# Antibody Fv variants against the PpiC domain of SurA

The target is the PpiC domain of the chaperone SurA from *Methylobacillus flagellatus*.

Target sequence: QDEFEVAHILIRAPEESTPEELQKLKAKAEAALKELQSGADFAQVSAGYSDAPNALEGGILGWKASSQLPSLFVDALQALQPGQLSPVLRSPNGYHILKLLN

Starting Fv, with VH and VL each numbered sequentially: VH: EVQLVQSGAEVKKPGESLKISCKGSGYTFTSHLIGWVRQMPGKGLEWMGIINPKNSFIRYSPSFQGQVTISADKSITTAYLQWSSLKASDTAMYYCARQDTDLGTGAYLLWGQGTLVTVSS VL: DIVMTQTPLSSPVTLGQPASISCRSSQSVSSLFFPGGLSWLQQRPGQPPRLLIYEDTKRFSGVPDRFSGSGAGTDFTLKISRVEAEDVGVYYCMQLYQYPFTFGGGTKVEIK

Every structure and effect described here is a computed prediction, and none rests on a binding measurement.

## 1. VH R59I

Predicted affinity falls with VH R59I, so the starting Fv remains the parent. In CDR-H2, VH Arg59 donates hydrogen bonds to the target backbone at Ala47 and Ser50 and rests against target Leu56. Isoleucine cannot supply these bonds, and the Fv adopts another pose in which it only grazes target Ser66 and Val74. The arginine probably helps set the binding orientation.

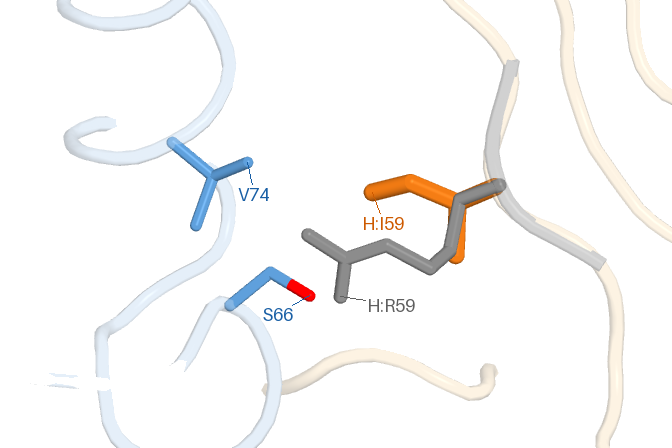
VH R59I near target Ser66 and Val74, with the parent laid onto the new pose, the old side chain gray, the new one orange and the target blue. Only one of the repeated predictions is pictured each time, with dashes for its possible hydrogen bonds; the description keeps to bonds found in a majority of the models.

## 2. VH F57S

VH F57S leaves predicted affinity about level and is not retained. The CDR-H2 phenylalanine covers Ala43, Gln44 and Ala47 of a target helix, along with Leu56, whereas serine hardly reaches this patch. A new salt bridge between VH Arg59 and target Asp51 may help offset the lost packing.

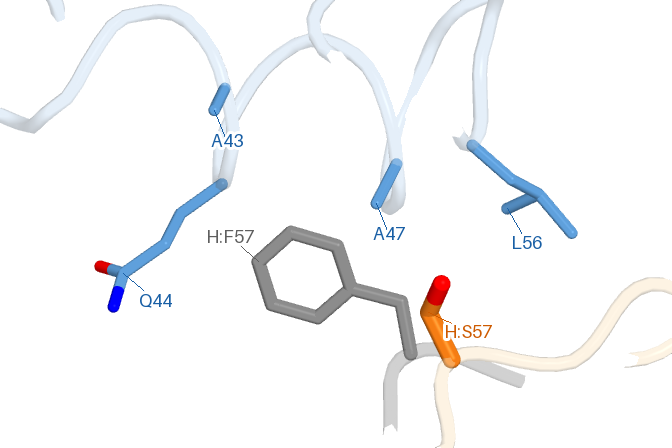
VH F57S beside target Ala43, Gln44, Ala47 and Leu56.

## 3. VL Y99M

With VL Y99M, in CDR-L3, predicted affinity is essentially unchanged, and the parent stays. Tyrosine lies against target Ala52, Pro53 and Ala55, while methionine reaches Leu56 instead. The main-chain hydrogen bond to target Asp51 survives, and one nonpolar contact apparently substitutes for another.

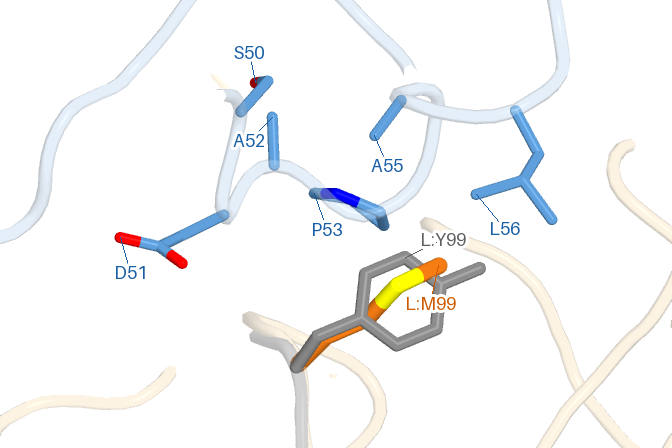
VL Y99M along the target loop from Ser50 to Leu56.

## 4. VL L32K

The CDR-L1 mutation VL L32K makes little difference to predicted affinity and is set aside. Leucine contacts target Gln68 and Leu69. Lysine still meets Leu69 and adds a hydrogen bond to the backbone of target Ser67, suggesting that the site tolerates a charge carried on a long aliphatic stem.

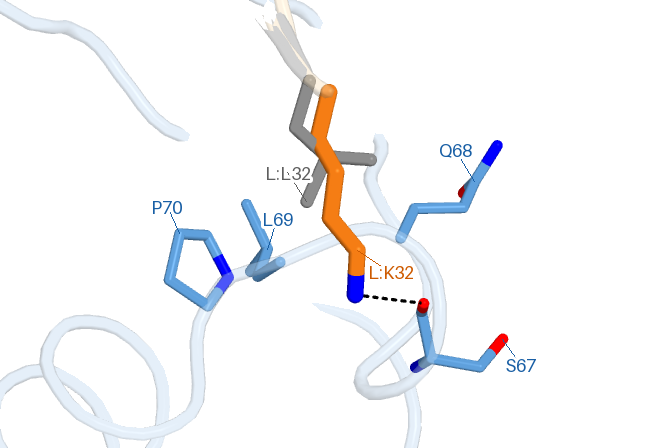
VL L32K with target Ser67, Gln68, Leu69 and Pro70.

## 5. VL Y99H

When VL Y99H is introduced, predicted affinity falls, and tyrosine is kept. Histidine preserves the main-chain bond to target Asp51 and touches Asp51 and Pro53, but gives up Ala52 and Ala55. Since methionine is tolerated, the smaller, polar imidazole may simply be a poorer partner for this largely nonpolar patch.

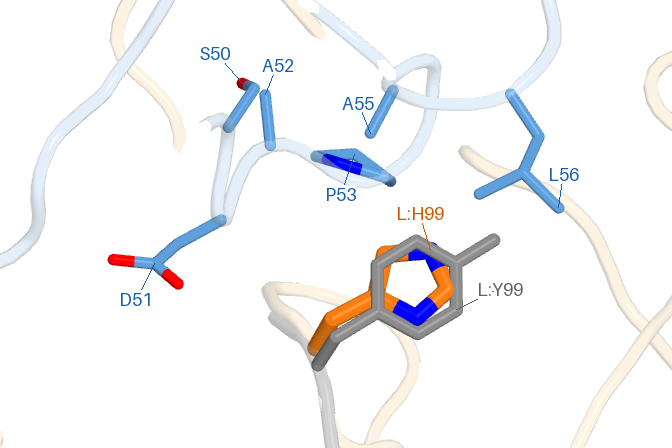
VL Y99H facing target Asp51, Ala52, Pro53 and Ala55.

## 6. VL F34S

Predicted affinity holds steady with VL F34S, which is not carried forward. The CDR-L1 ring contacts target Ala52, Pro53, Asn54 and Leu61, while serine finds no lasting partner. New backbone hydrogen bonds linking VL Ser30 to target Arg12 and Asn93 may compensate.

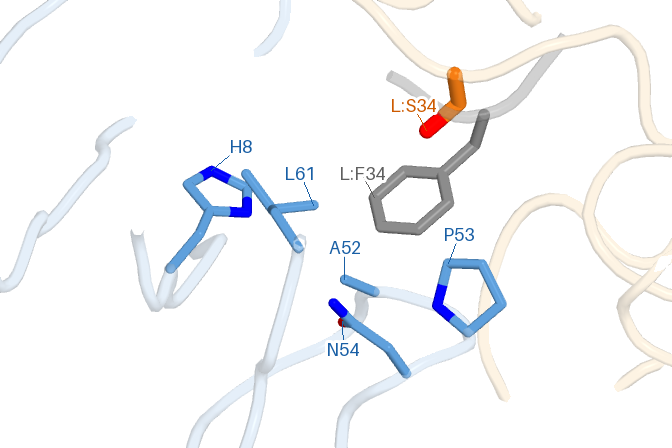
VL F34S near target His8, Ala52, Pro53, Asn54 and Leu61.

## 7. VL Q98D

Predicted affinity falls steeply with VL Q98D, and the parent stands. The CDR-L3 glutamine leans on target Arg12, so an aspartate might seem a natural match. The mutant cannot be placed reliably on the target, however, and its contacts offer no explanation. Repulsion from target Asp51, which bonds to the adjacent VL Tyr99, is one possibility.

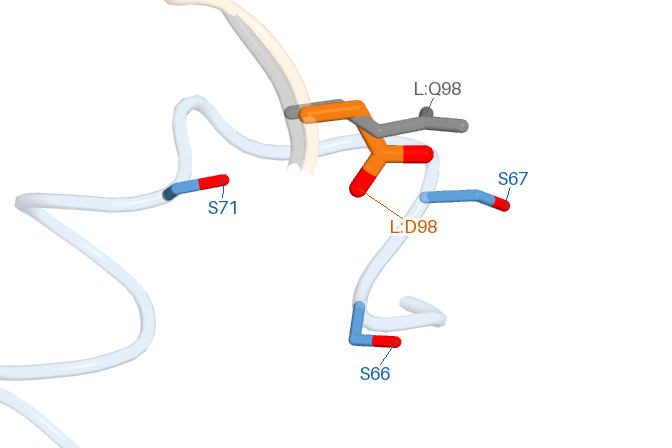
VL Q98D with target Ser66, Ser67 and Ser71, the parent superimposed on the new pose.

## 8. VL Q27Y

With VL Q27Y, predicted affinity rises, and this design becomes the parent. Glutamine at this CDR-L1 position only brushes target Pro14, whereas tyrosine settles against it. Aromatic rings pair well with proline, which plausibly accounts for the gain. Nearby, VL Leu32 exchanges target Gln68 for Phe73.

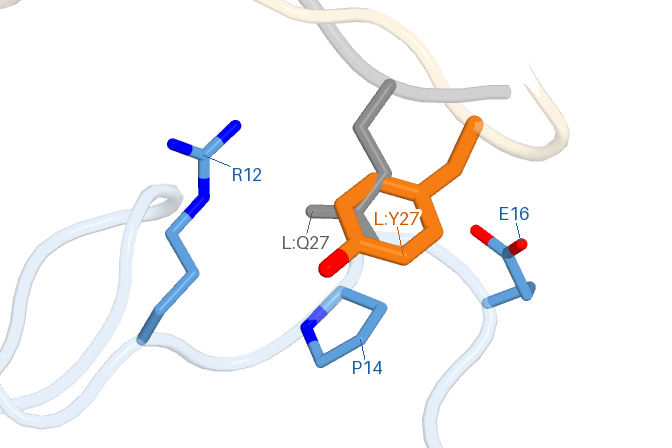
VL Q27Y beside target Arg12, Pro14 and Glu16.

## 9. VL Y27I

VL Y27I brings a fall in predicted affinity, so tyrosine stays. The branched side chain meets target Asn93 instead of Pro14. Across the interface, VH Asn55 loses its hydrogen bond to the backbone of target Leu56, and VH Thr105 leaves target Pro53. The cost may therefore be spread over both chains.

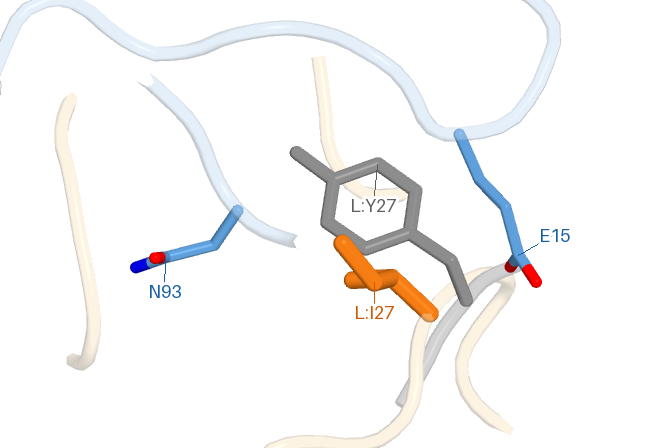
VL Y27I near target Glu15 and Asn93, with the parent overlaid on the new pose.

## 10. VL Y99L

Little happens to predicted affinity with VL Y99L, and the parent is retained. Leucine gives up the tyrosine's packing against target Ala52, Pro53 and Ala55 but keeps the main-chain bond to Asp51. That packing thus seems dispensable, and the histidine penalty more likely reflects polarity than lost contact alone.

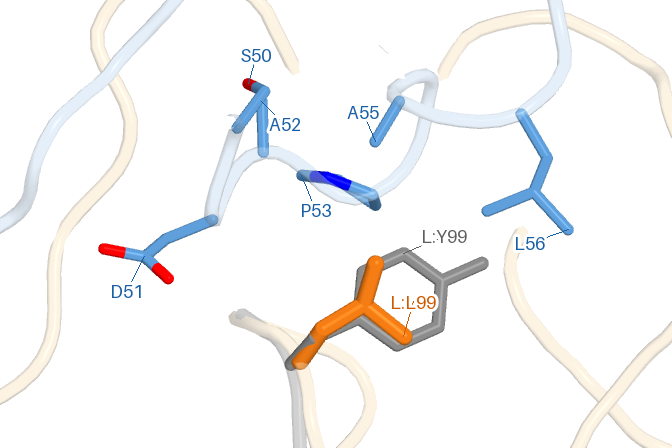
VL Y99L and the target loop spanning Ser50 to Leu56.

## 11. VH N55D

For VH N55D, in CDR-H2, predicted affinity falls, and the mutation is dropped. In the parent, the asparagine hydrogen-bonds to the backbone of target Leu56. Aspartate has nearly the same shape but lacks the amide donor, a likely reason that it disengages. VH Leu33 and VH Phe57 also lose hold of target Leu56.

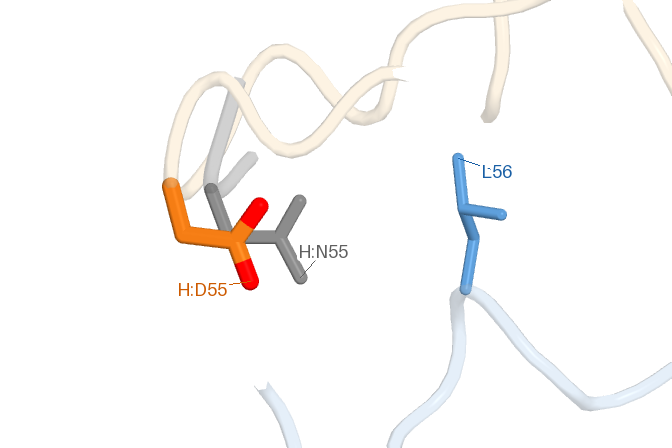
VH N55D next to target Leu56.

## 12. VH L33N

Predicted affinity rises with VH L33N, which joins VL Q27Y in the new parent. The CDR-H1 leucine lies against target Leu56 and Glu57, while asparagine forms a hydrogen bond to Glu57. An amide is probably a better neighbor for that carboxylate than a hydrocarbon. Target Leu56 loses VH Phe57 as well, but gains packing from VH Asn52 and VL Tyr99.

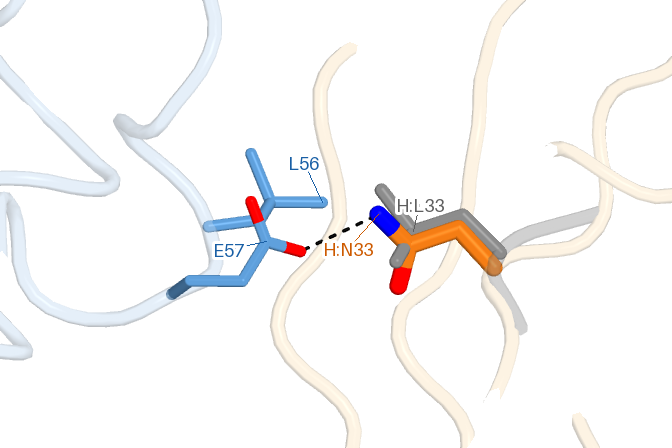
VH L33N with target Leu56 and Glu57.

## 13. VL F33I, Q98A and F101Y

Combining VL F33I, Q98A and F101Y gives a slight rise in predicted affinity, and all three pass into the parent. In CDR-L1, VL Phe33 contacts target His8, Leu61, Pro70 and Phe73, and isoleucine stays on this hydrophobic surface at Leu69 and Phe73.

In CDR-L3, VL Ala98 gives up the glutamine's hydrogen bond to target Arg12 and most of its contact with Arg12 and Asp51. VL Tyr101 just reaches target Pro53, where phenylalanine has no regular partner. Framework residue VL Ile2 also comes against target Arg12. The gain cannot be assigned to any one mutation.

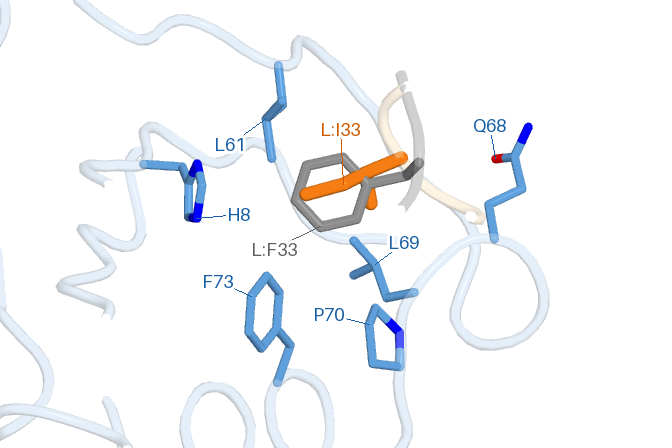
VL F33I among target His8, Leu61, Leu69, Pro70 and Phe73.

## 14. VL Y27S

With VL Y27S, predicted affinity rises slightly, and serine is carried forward. In this parent the tyrosine lies against target Glu15 and Asn93, no longer Pro14. Serine replaces those contacts with a hydrogen bond to target Arg12. The position appears to allow either aromatic packing or a small polar contact, depending on its surroundings.

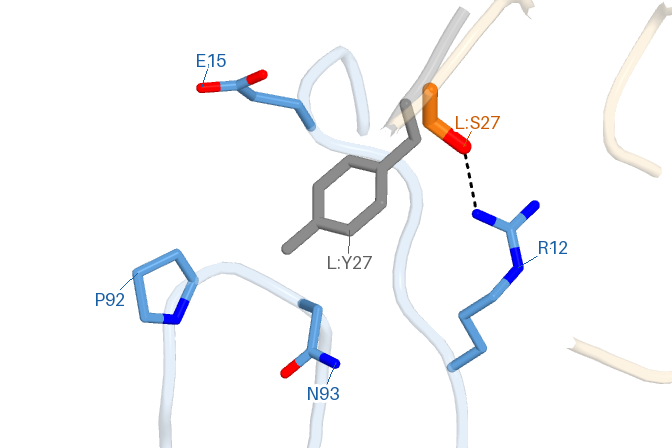
VL Y27S near target Arg12, Glu15, Pro92 and Asn93.

## 15. VH I50R and I58F with VL F34I

When VH I50R, VH I58F and VL F34I are made together, predicted affinity falls sharply, and none is kept. Both CDR-H2 isoleucines only skim target Leu56 in the parent. The mutant binds in another pose, with VH Arg50 in a salt bridge to target Asp75 and VH Phe58 making no consistent contact. VL residue 34 leaves the patch around target Pro53 for Pro70, Phe73 and His96. The new contacts apparently do not repay the loss of the old arrangement, though the responsible mutation is not isolated.

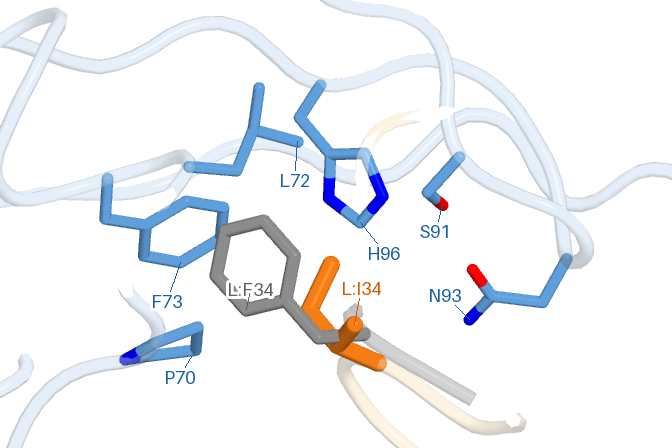
VL F34I with target Pro70, Phe73 and His96, the parent laid onto the new pose.

## 16. VL F34L

VL F34L has no clear effect on predicted affinity, so phenylalanine remains. Leucine keeps target Pro53 and Leu61 but releases Ala52 and Asn54. Elsewhere, VH Asn52 and VH Gly104 gain hydrogen bonds to target Glu57, while VH Arg59 loses its salt bridge to target Asp51. These changes seem to cancel.

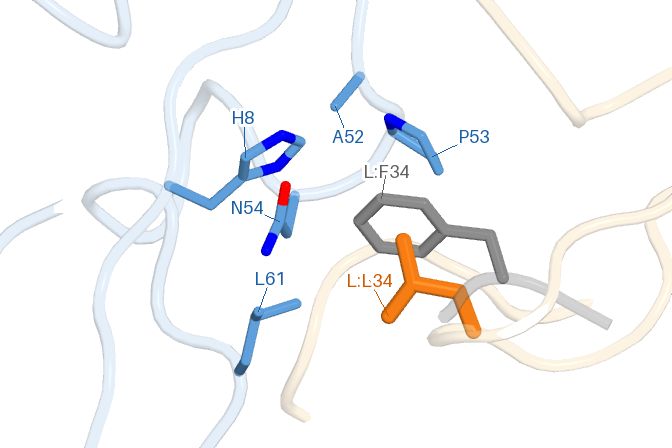
VL F34L beside target Ala52, Pro53, Asn54 and Leu61.

## 17. VH F57L with VL I33L and Y97F

The combination of VH F57L, VL I33L and VL Y97F makes predicted affinity fall, leaving the parent in place. VH Leu57 retains only target Ala47 from the patch that phenylalanine covers. VL Leu33 meets target Leu61, Pro70 and Phe73, just as isoleucine does in this parent. In CDR-L3, VL Phe97 lacks the hydroxyl and loses the hydrogen bond to target Asn93. Any of the three could contribute.

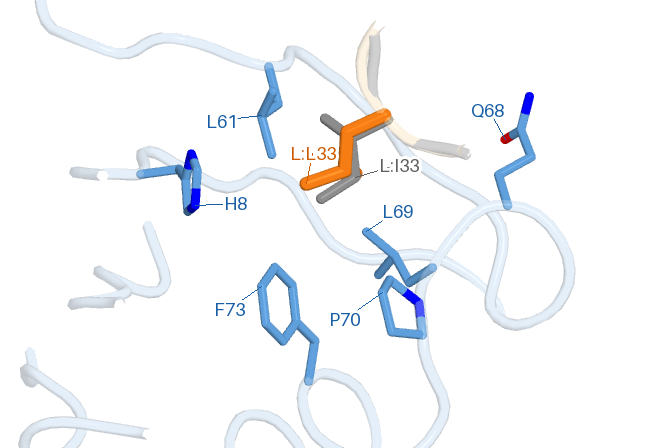
VL I33L among target Leu61, Leu69, Pro70 and Phe73.

## 18. VH F57L

On its own, VH F57L leaves predicted affinity much the same and is not adopted. Contact again shrinks from target Ala43, Gln44, Ala47 and Leu56 to Ala47 alone. The preceding fall therefore probably involves the VL mutations, separately or in combination with this one. Yet the bond from VL Tyr97 to target Asn93 also disappears here without penalty, so its loss is not a sufficient explanation.

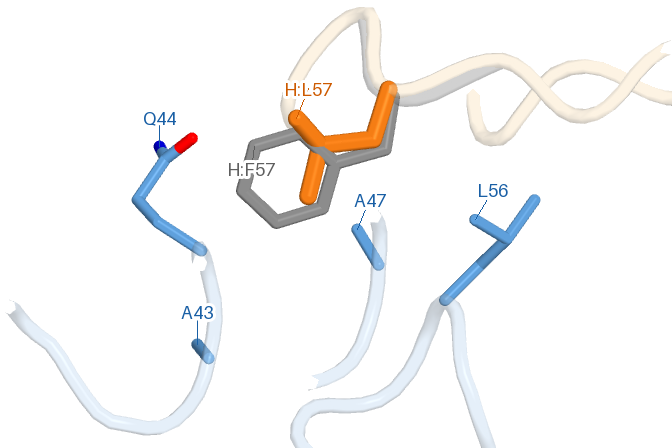
VH F57L facing target Ala43, Gln44, Ala47 and Leu56.

## 19. VL A98Y

Predicted affinity falls with VL A98Y, and alanine is kept. Where alanine scarcely reaches target Arg12 and Asp51, tyrosine presses against Leu10 and Arg12 and hydrogen-bonds to Asn93. However, VL Ser27 trades target Arg12 for Glu16, and the salt bridge from VH Arg59 to target Asp51 is lost. The bulky ring seems to displace better interactions than it creates.

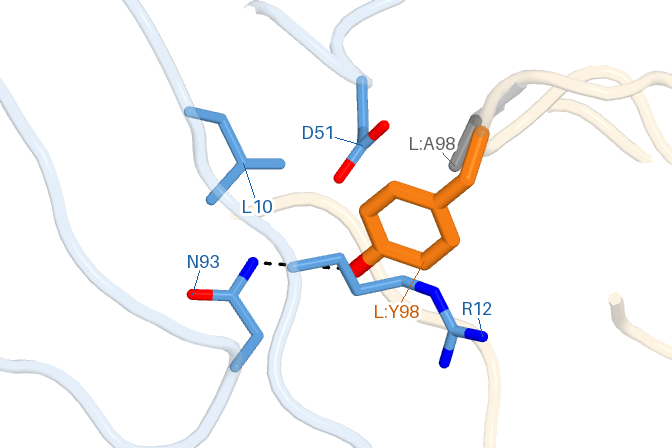
VL A98Y with target Leu10, Arg12, Asp51 and Asn93.

## The final design and what the target favors

Design 14 is the best of the series. It differs from the start by VH L33N and VL Q27S, F33I, Q98A and F101Y. Its predicted affinity is far higher than that of the starting Fv, and its interface is modelled with confidence.

Final sequence: VH: EVQLVQSGAEVKKPGESLKISCKGSGYTFTSHNIGWVRQMPGKGLEWMGIINPKNSFIRYSPSFQGQVTISADKSITTAYLQWSSLKASDTAMYYCARQDTDLGTGAYLLWGQGTLVTVSS VL: DIVMTQTPLSSPVTLGQPASISCRSSSSVSSLIFPGGLSWLQQRPGQPPRLLIYEDTKRFSGVPDRFSGSGAGTDFTLKISRVEAEDVGVYYCMQLYAYPYTFGGGTKVEIK

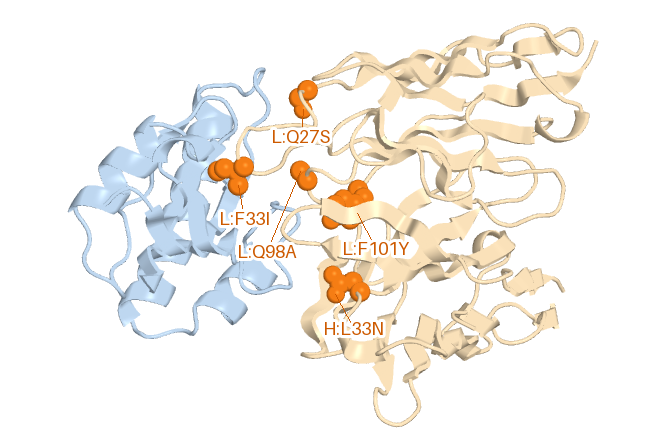
The final complex, with the target pale blue, the Fv pale orange and the side chains that differ from the start as orange spheres.

The predictions favor VH hydrogen-bond donors directed at the target segment from Ala47 to Glu57. VH Arg59 engages the target backbone at Ala47 and Ser50 and pairs with Asp51. VH Asn52 and VH Asn55 bond to the backbone of target Leu56, and VH Asn33 to target Glu57.

VL supplies much of the nonpolar contact, with VL Ile33 against target Leu61, Pro70 and Phe73. VL residue 99 bonds to target Asp51 through its main chain and accepts tyrosine, methionine or leucine. Near target Arg12, the favored design has small side chains, serine at VL 27 and alanine at VL 98, although the alanine is never tested alone. VH 57 and VL 34 each tolerate serine or leucine in place of a well-packed phenylalanine, and VL 32 accepts lysine.

The predictions argue against removing the donors at VH 59 or VH 55, and against aspartate or tyrosine at VL 98, histidine at VL 99 and isoleucine at VL 27. They also disfavor mutations that gain new contacts by moving the Fv out of its pose on the Ala47 to Glu57 segment of the target.